Researcher: The target is an OB-fold nucleic acid binding domain-containing protein from Paracoccaceae: MKKAILTSLSLAFPGMAFANLTIADLQPETQVTISGIVDRITDEDTFVLRDDSGEVEIYLGPNLVPVAVGSAVTVSGIVDDGLKLEIYAQSLETSEGETFTFQHDYN

The starting binder is a nanobody, numbered sequentially along its chain: QVQLQESGGGLVQAGGSLRLSCAASGSNLLLYFMGWYRQAPGKQRELVAVIAWGSIDYADSVKGRFTISRDNAKNTVYLQMDSLRPEDTAVYYCNAKRIKRRDDEYWGQGTQVTVSS

Predicted complex (target, then binder):
């Protein structure tokens, strides 16, 4: 089993969960995978993810935030452009390898 | 501004199949709950199917016969309609409702489906 530390790659290989995309690089209307630290929980279904370049809100739909402040996580989702950029999360993986997937309420 | 263009409607015999398509332009469909509604003459518009983040829901009357799906690369949603019945006759509408911003909602023009007995 090979363990790699991703430090500064601008492209991800297929099948890798970690990319060197930073929060400052986020573009609206794009599907992304991004890593950082849970900086604060702002609502039952929303937290702020932070990396060295900035911060972004992560929206989980009607789902409770499943991790604590200080957790290292990787989030996959789609970037929406409102007053500030926001990620609508599809999944979240912890540094320990635990994976959460999020369902959202149409109604 | 999102535009939705339905296609694939037509006349089909009972027991037949049709595939409806809804091409979205102006935004990425991953930002939206995508749905199909239908309206028969003299009836209220009703939800047929909705697709959202790995979950799919259907009206009871179409379960097991209709399948909603999407192709993110083509920015398109589909409704595969099998085992069609005369009561499925309606105008079918594609709908997009923005995740989180619920009043940001768009409709296609509709496509007629007619099922003969």
């Amino acid at each position: 089993m090979k363990k790699a530390i991703l430090t500064s790659l601008s492209l991800a290989f297929p099948g890798m969960a970690f990319a060197n995309l930073t929060i400052a690089d986020l573009q609206p209307e794009t599907q992304v995978t991004i890593s950082g630290i849970v900086d604060r929980i702002t609502d039952e279904d929303t937290f702020v993810l932070r990396d060295d370049s900035g911060e972004v809100e992560i929206y989980l739909g009607p789902n409770l935030v499943p991790v604590a402040v200080g957790s290292a996580v990787t989030v996959s989702g789609i970037v929406d452009d409102g007053l500030k950029l926001e990620i609508y999360a599809q999944s979240l993986e912890t540094s320990e390898g635990e994976t959460f997937t999020f369902q959202h309420d149409y109604n | 501004q999102v535009q939705l263009q339905e296609s694939g409607g037509g006349l089909v015999q009972a027991g037949g199949s049709l595939r409806l398509s809804c091409a979205a332009s102006g935004s990425n469909l991953l930002l939206y709950f995508m749905g199909w509604y239908r309206q028969a003459p003299g009836k209220q518009r009703e939800l047929v199917a909705v697709i959202a983040w790995g979950s799919i829901d259907y009206a009871d009357s179409v379960k097991g016969r209709f399948t909603i799906s999407r192709d993110n690369a083509k920015n398109t949603v589909y409704l595969q309609m099998d085992s069609l019945r005369p009561e499925d006759t309606a105008v079918y509408y594609c709908n997009a409702k923005r995740i989180k911003r619920r009043d940001d909602e768009y409709w296609g023009q509709g496509t007629q489906v007619t099922v003969s007995s």

How does it sit?

Modeller: All structures and binding effects here are computed, not measured. CDR1 lies against the target's Glu29, Ile78 and Asp80, and CDR2 reaches its Tyr88, Gln90 and His104. CDR3 forms salt bridges with the target's Asp80 and Glu86, while Tyr106, in the target's tail, meets both loop and framework residues.

Researcher: Call the best design so far the template. Does mutating its asparagine 28 to tyrosine and isoleucine 99 to leucine gain or lose affinity?

Modeller: It loses a great deal of predicted affinity. In the template, Asn28 in CDR1 hydrogen-bonds to the target's Glu29, and Ile99 in CDR3 rests on the target's Tyr88. The variant has no reliable pose, and either mutation could be responsible.

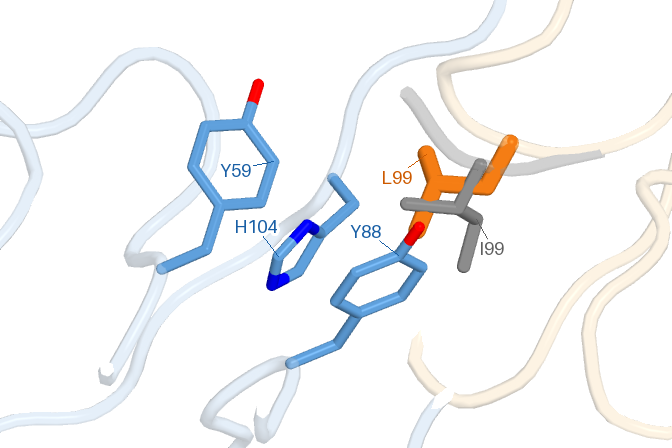
Isoleucine 99 to leucine, with the old side chain gray, the new one orange, and the target's Tyr59, Tyr88 and His104 blue. These views use one predicted model apiece and draw its polar contacts as dashes; the text goes by what most predictions agree on, which may be fewer bonds.

Researcher: Claim: lysine 100 to histidine makes a better binder. Agree or disagree?

Modeller: Disagree; predicted binding is far worse. Lys100 in CDR3 lies along the target's Tyr59 and Tyr88 and forms a salt bridge with its Glu86. Histidine is shorter and mostly uncharged, which may explain why no dependable pose emerges.

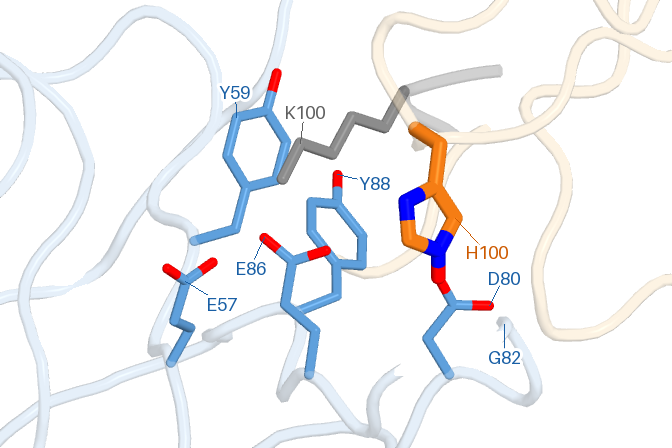
Lysine 100 to histidine, beside the target's Tyr59, Glu86 and Tyr88.

Researcher: With leucine 31 to tyrosine and arginine 101 to asparagine, is the binder stronger or weaker?

Modeller: Much weaker in the prediction, with no settled pose. Leu31 in CDR1 sits among the target's Glu29, Ile78, Asp80 and Tyr88, where a ring may not fit. Arg101 in CDR3 only grazes the target's Asp80 and Asp81, but losing its charge could also matter.

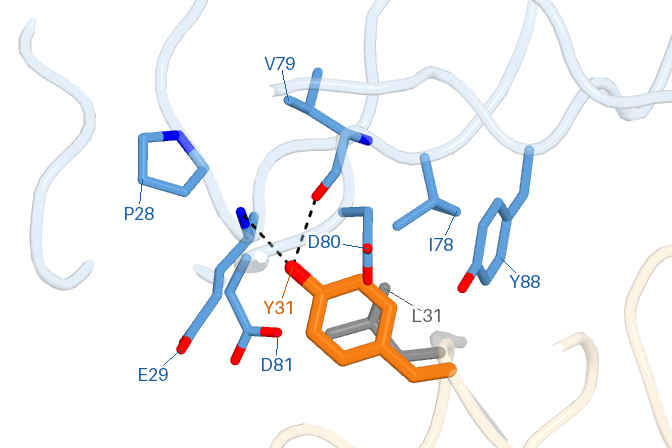
Leucine 31 to tyrosine, among the target's Glu29, Ile78, Asp80 and Tyr88.

Researcher: Would a variant with glycine 54 to glutamate and serine 55 to histidine outcompete the template?

Modeller: Plausibly not; they are predicted to be evenly matched. Glu54 merely brushes the target's Gln90, and His55 touches the target's Gln103 more lightly than serine does. These CDR2 positions seem peripheral enough to tolerate larger residues. The template stays.

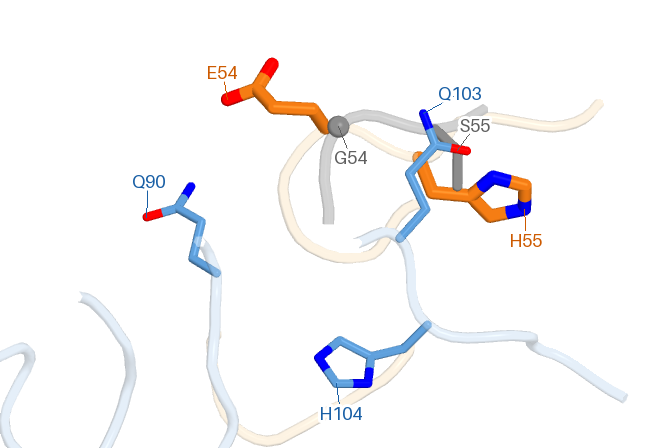
Glycine 54 to glutamate and serine 55 to histidine, near the target's Gln90, Gln103 and His104.

Researcher: Do leucine 30 to phenylalanine and phenylalanine 33 to alanine make the association less stable?

Modeller: Yes, it is predicted to be far less stable. In CDR1, Leu30 contacts the target's Gln31 and Ile78, while Phe33 covers the target's tail from His104 to Tyr106. The variant cannot be placed with confidence; crowding at 30 or lost surface at 33 could be why.

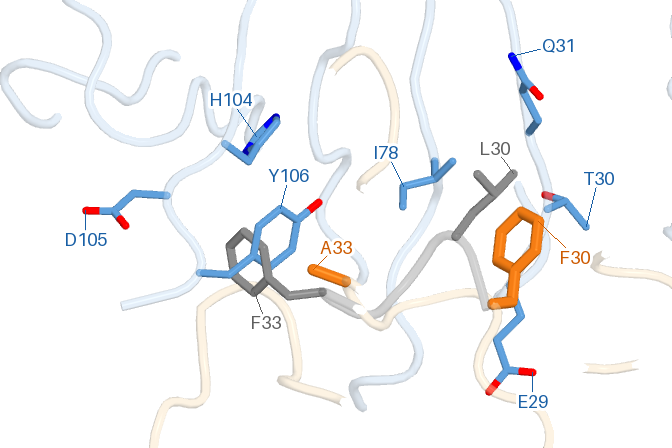
Leucine 30 to phenylalanine and phenylalanine 33 to alanine, with the target's Gln31, Ile78 and Tyr106.

Researcher: Is arginine 98 to phenylalanine likely to make the binder stickier?

Modeller: No, it is expected to be much less sticky. Arg98 in CDR3 pairs with the target's Asp80, and a neutral ring cannot replace that salt bridge. No trustworthy pose remains, suggesting that this acidic patch needs a positive partner.

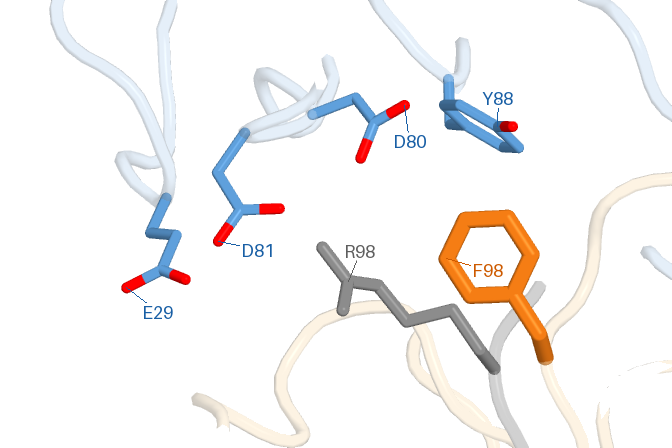
Arginine 98 to phenylalanine, near the target's Glu29, Asp80 and Asp81.

Researcher: Tell me whether tryptophan 53 to leucine gains or loses affinity.

Modeller: It gains predicted affinity and becomes the template. Leucine keeps this CDR2 position's contacts with the target's Ile78, Tyr88, Gln90 and His104, giving up Ala89. The binder's Asp57 and Lys97 gain hydrogen bonds to the target's Tyr106, while CDR1 loses those to the target's Glu29. The smaller side chain may let the nanobody settle against the tail.

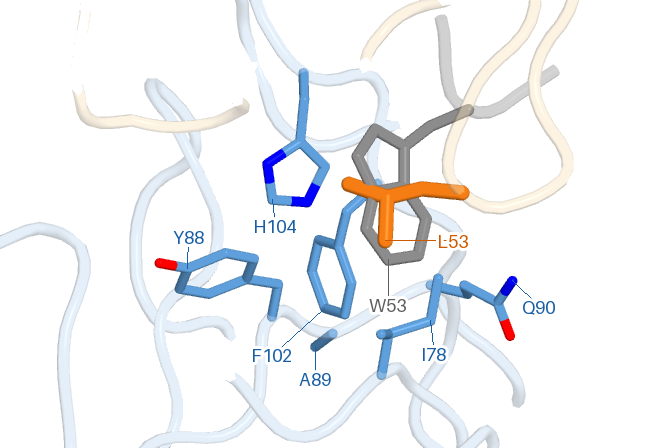
Tryptophan 53 to leucine, among the target's Ile78, Tyr88, Gln90 and His104.

Researcher: Claim: leucine 29 to isoleucine with leucine 30 to serine improves on that template. Agree?

Modeller: Disagree; it is predicted to bind worse. Neither residue at 29 steadily touches the target. Ser30 keeps contact with the target's Ile78 but loses its Thr30. The hydrogen bonds to the target's Glu29 return as the new ones to its Tyr106 vanish, apparently a poor trade here.

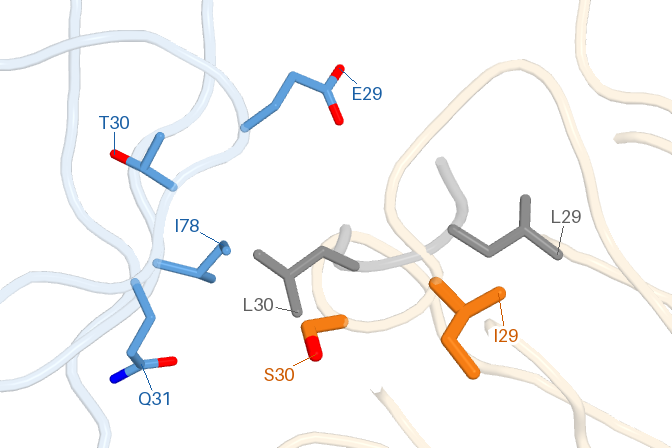
Leucine 29 to isoleucine and leucine 30 to serine, near the target's Glu29, Thr30 and Ile78.

Researcher: Do valine 50 to aspartate and leucine 53 to lysine give a stronger or weaker binder?

Modeller: A far weaker one, as modelled, with no credible pose. Val50 in CDR2 lies against the target's Tyr106, and Leu53 against its Ile78 and Tyr88. Both mutations put charge into hydrophobic contacts, where shedding water is probably costly.

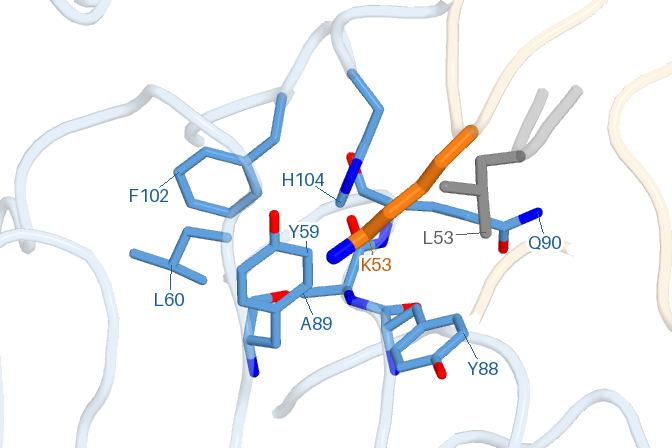
Leucine 53 to lysine, with the variant laid onto the earlier design's pose near the target's Tyr88, Gln90 and His104.

Researcher: Would leucine 53 to tryptophan with lysine 100 to tyrosine outcompete the template?

Modeller: No, it is predicted to lose badly, and its pose is uncertain. Tryptophan is compatible with a pose in the starting design, so suspicion falls on Tyr100. Like histidine, it cannot supply lysine's full positive charge to the target's Glu86.

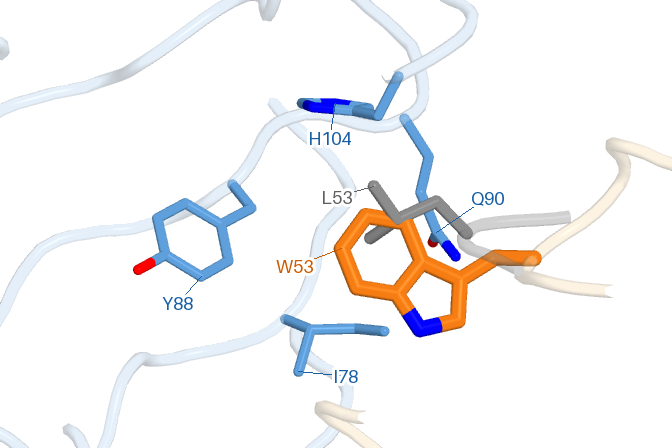
Leucine 53 to tryptophan, beside the target's Ile78, Tyr88, Gln90 and His104.

Researcher: Do leucine 30 to tyrosine and serine 55 to glutamate destabilize the association?

Modeller: Yes, greatly, according to the prediction. Tyr30 retains the target's Ile78 but loses its Thr30, while Glu55 settles against the target's Gln103. These small shifts don't explain so large a drop, though extra negative charge may be unwelcome on an acidic target.

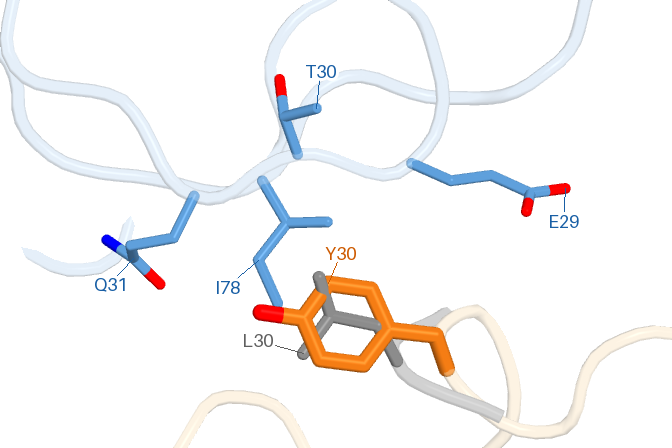
Leucine 30 to tyrosine, near the target's Thr30, Gln31 and Ile78.

Researcher: Is phenylalanine 33 to threonine likely to make it stickier?

Modeller: No, the prediction is less sticky. The ring covers the target's His104, Asp105 and Tyr106, whereas threonine scarcely reaches that stretch. The binder's Leu53 also loses the target's Ile78. In this template, the smaller residue seems to leave the interface looser.

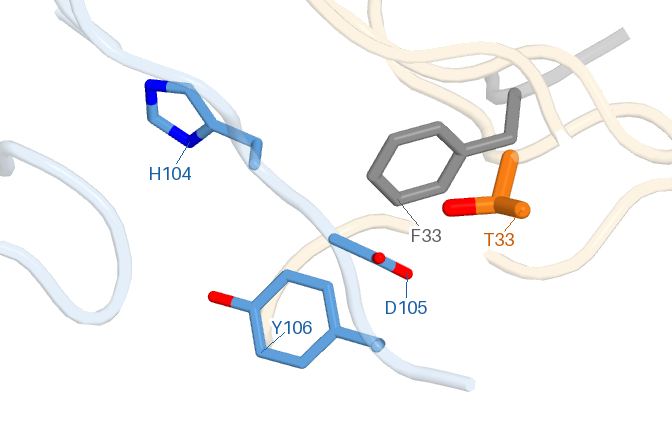
Phenylalanine 33 to threonine, against the target's His104, Asp105 and Tyr106.

Researcher: Does aspartate 57 to glutamate with isoleucine 99 to phenylalanine gain or lose affinity?

Modeller: Predicted affinity falls sharply, and no convincing pose is found. Asp57 in CDR2 hydrogen-bonds to the target's Tyr106, and Ile99 rests on its Tyr88. Both replacements are larger, and either might upset a close fit.

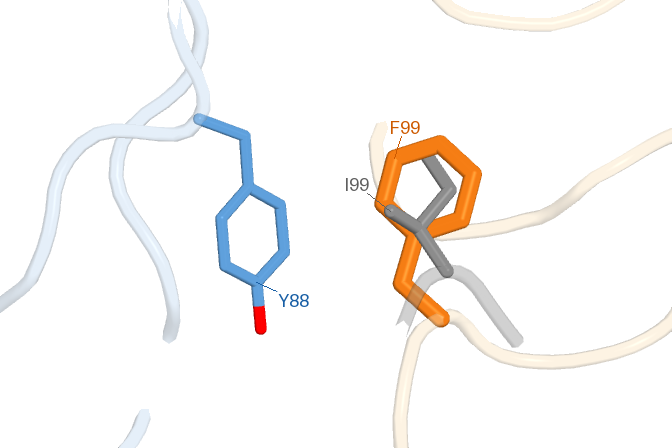
Isoleucine 99 to phenylalanine, beside the target's Tyr88.

Researcher: Claim: arginine 101 to histidine binds better. Agree or disagree?

Modeller: Disagree; modelled binding is worse. In this template Arg101 forms a salt bridge with the target's Asp81, while histidine makes no lasting contact. The binder's Asp57 and Lys97 also lose their hydrogen bonds to the target's Tyr106. Reach and positive charge both appear useful here.

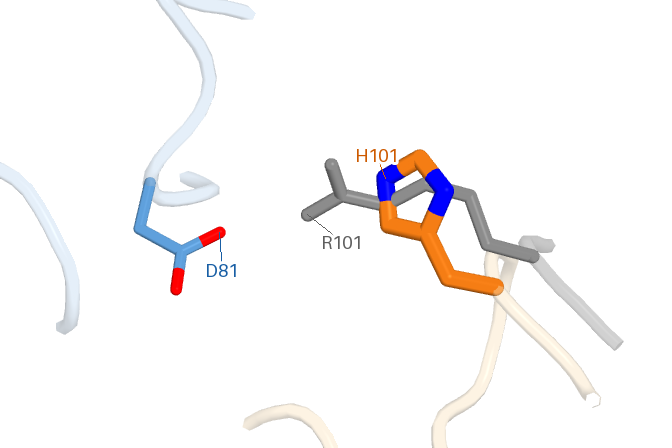
Arginine 101 to histidine, with the target's Asp81.

Researcher: Would you call phenylalanine 33 to leucine with isoleucine 99 to alanine stronger or weaker?

Modeller: Far weaker by prediction, without a reliable pose. The mutations shrink the side chains that meet the target's Tyr106 and Tyr88, respectively. Loosening both sites together may be too much, but their shares cannot be separated.

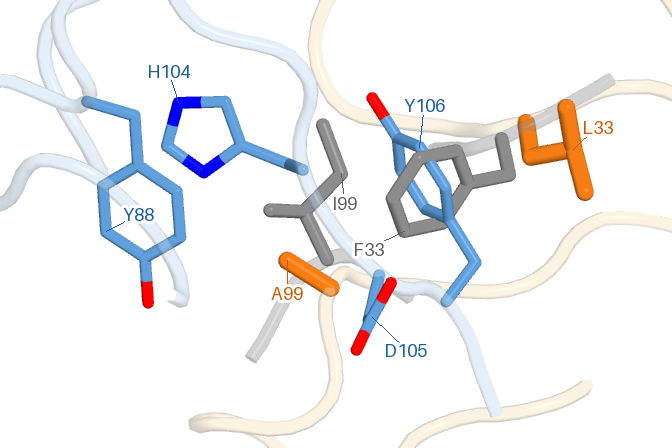
Phenylalanine 33 to leucine and isoleucine 99 to alanine, with the target's Tyr88, His104 and Tyr106.

Researcher: Would leucine 31 to valine with phenylalanine 33 to threonine outcompete the template?

Modeller: Yes, it is predicted to, and both mutations are carried forward. Val31 keeps only the target's Glu29 and Asp80, and Thr33 just skims the tail. However, the binder's Asn28 regains a hydrogen bond to the target's Glu29, and its Ala52 now meets the target's Tyr106. Since Thr33 alone fares worse, valine makes the difference in this pairing, perhaps by letting the smaller loop surface seat differently.

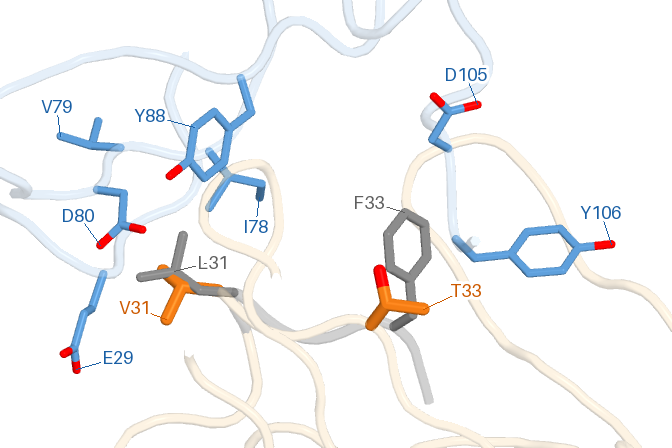
Leucine 31 to valine and phenylalanine 33 to threonine, with the target's Glu29, Asp80 and Tyr106.

Researcher: Do serine 27 to alanine and arginine 102 to tyrosine make the association less stable?

Modeller: No, predicted stability rises, and this variant becomes the template. Ala27 in CDR1 gives up only a glancing contact with the target's Glu29. In CDR3, Tyr102 trades arginine's hydrogen bonds to the backbone of the target's Asp105 and Tyr106 for contact with its Asn107. The binder's Thr33 now sits against the target's Tyr106. The tail may fit more snugly, but neither mutation can take sole credit.

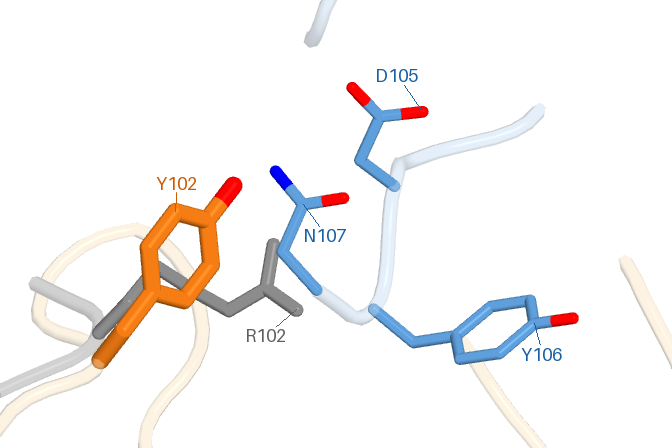
Arginine 102 to tyrosine, beside the target's Asp105, Tyr106 and Asn107.

Researcher: Are leucine 30 to tryptophan and arginine 101 to lysine likely to make it stickier?

Modeller: No, it is expected to be far less sticky. Trp30 keeps the target's Ile78 and exchanges its Thr30 for Gln31. Lys101 preserves arginine's links to the target's Asp80 and Asp81 and adds a salt bridge to its Glu86. The binder's Ala52 loses the target's Tyr106, but the contacts hardly account for the drop.

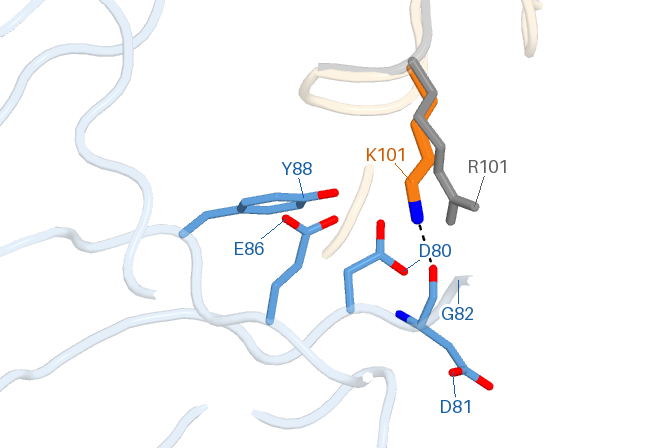
Arginine 101 to lysine, near the target's Asp80, Asp81 and Glu86.

Researcher: Does threonine 33 to tyrosine with leucine 53 to phenylalanine gain or lose affinity?

Modeller: It loses much of its predicted affinity. Tyr33 covers more of the target's tail, and Phe53 touches the same residues as leucine but loses a backbone hydrogen bond with the target's His104. The binder's Asn28 also loses its hydrogen bond to the target's Glu29. The added bulk may prop the partners apart.

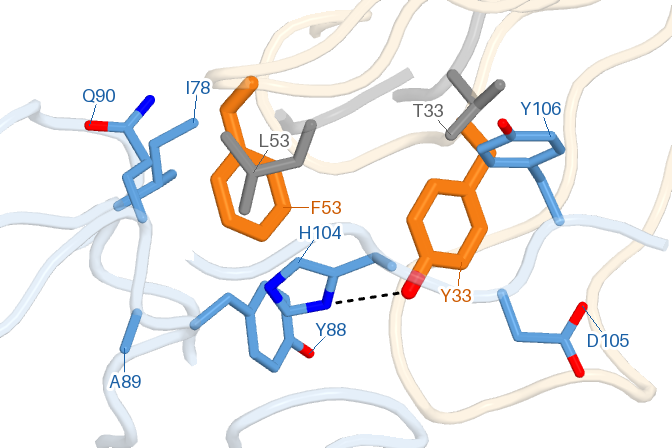
Threonine 33 to tyrosine and leucine 53 to phenylalanine, with the target's Ile78, Tyr88, His104 and Tyr106.

Researcher: Which design is best overall?

Modeller: The one carrying Ala27, Val31, Thr33, Leu53 and Tyr102. It has a confidently modelled interface and is predicted to bind far better than the start: QVQLQESGGGLVQAGGSLRLSCAASGANLLVYTMGWYRQAPGKQRELVAVIALGSIDYADSVKGRFTISRDNAKNTVYLQMDSLRPEDTAVYYCNAKRIKRYDDEYWGQGTQVTVSS

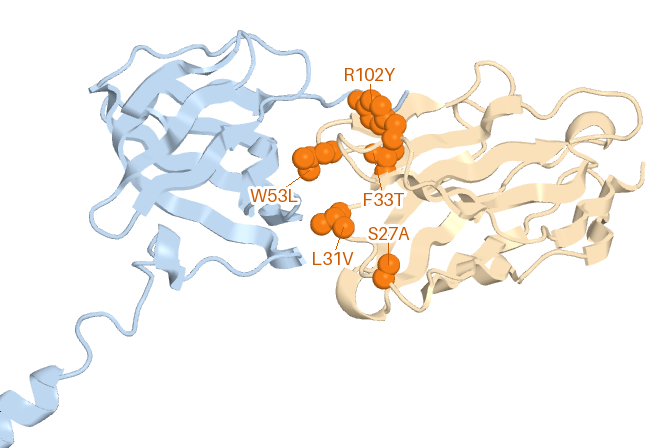
The final complex, with the target pale blue, the binder pale orange, and side chains that differ from the start as orange spheres.

Researcher: What does this target want from a binder?

Modeller: The predictions favor long, positive side chains in CDR3: Arg98 and Arg101 for the target's Asp80 and Asp81, and Lys100 for its Glu86. Around the target's Ile78 and Tyr88, they favor medium aliphatic residues, namely the binder's Leu30, Leu53 and Ile99, with Asn28 and Val31 meeting the target's Glu29 nearby.

The target's Tyr106 is best served by the binder's compact Thr33, Val50 and Ala52, plus a hydrogen bond from Asp57, though Thr33 is favored only alongside Val31. Binder positions 54 and 55 allow some variation.

The predictions argue against removing the positive charges at 98, 100 and 101. They also discourage aromatics at 30, 31 and 53 and charges at 50 and 53, although most of that evidence comes from paired mutations.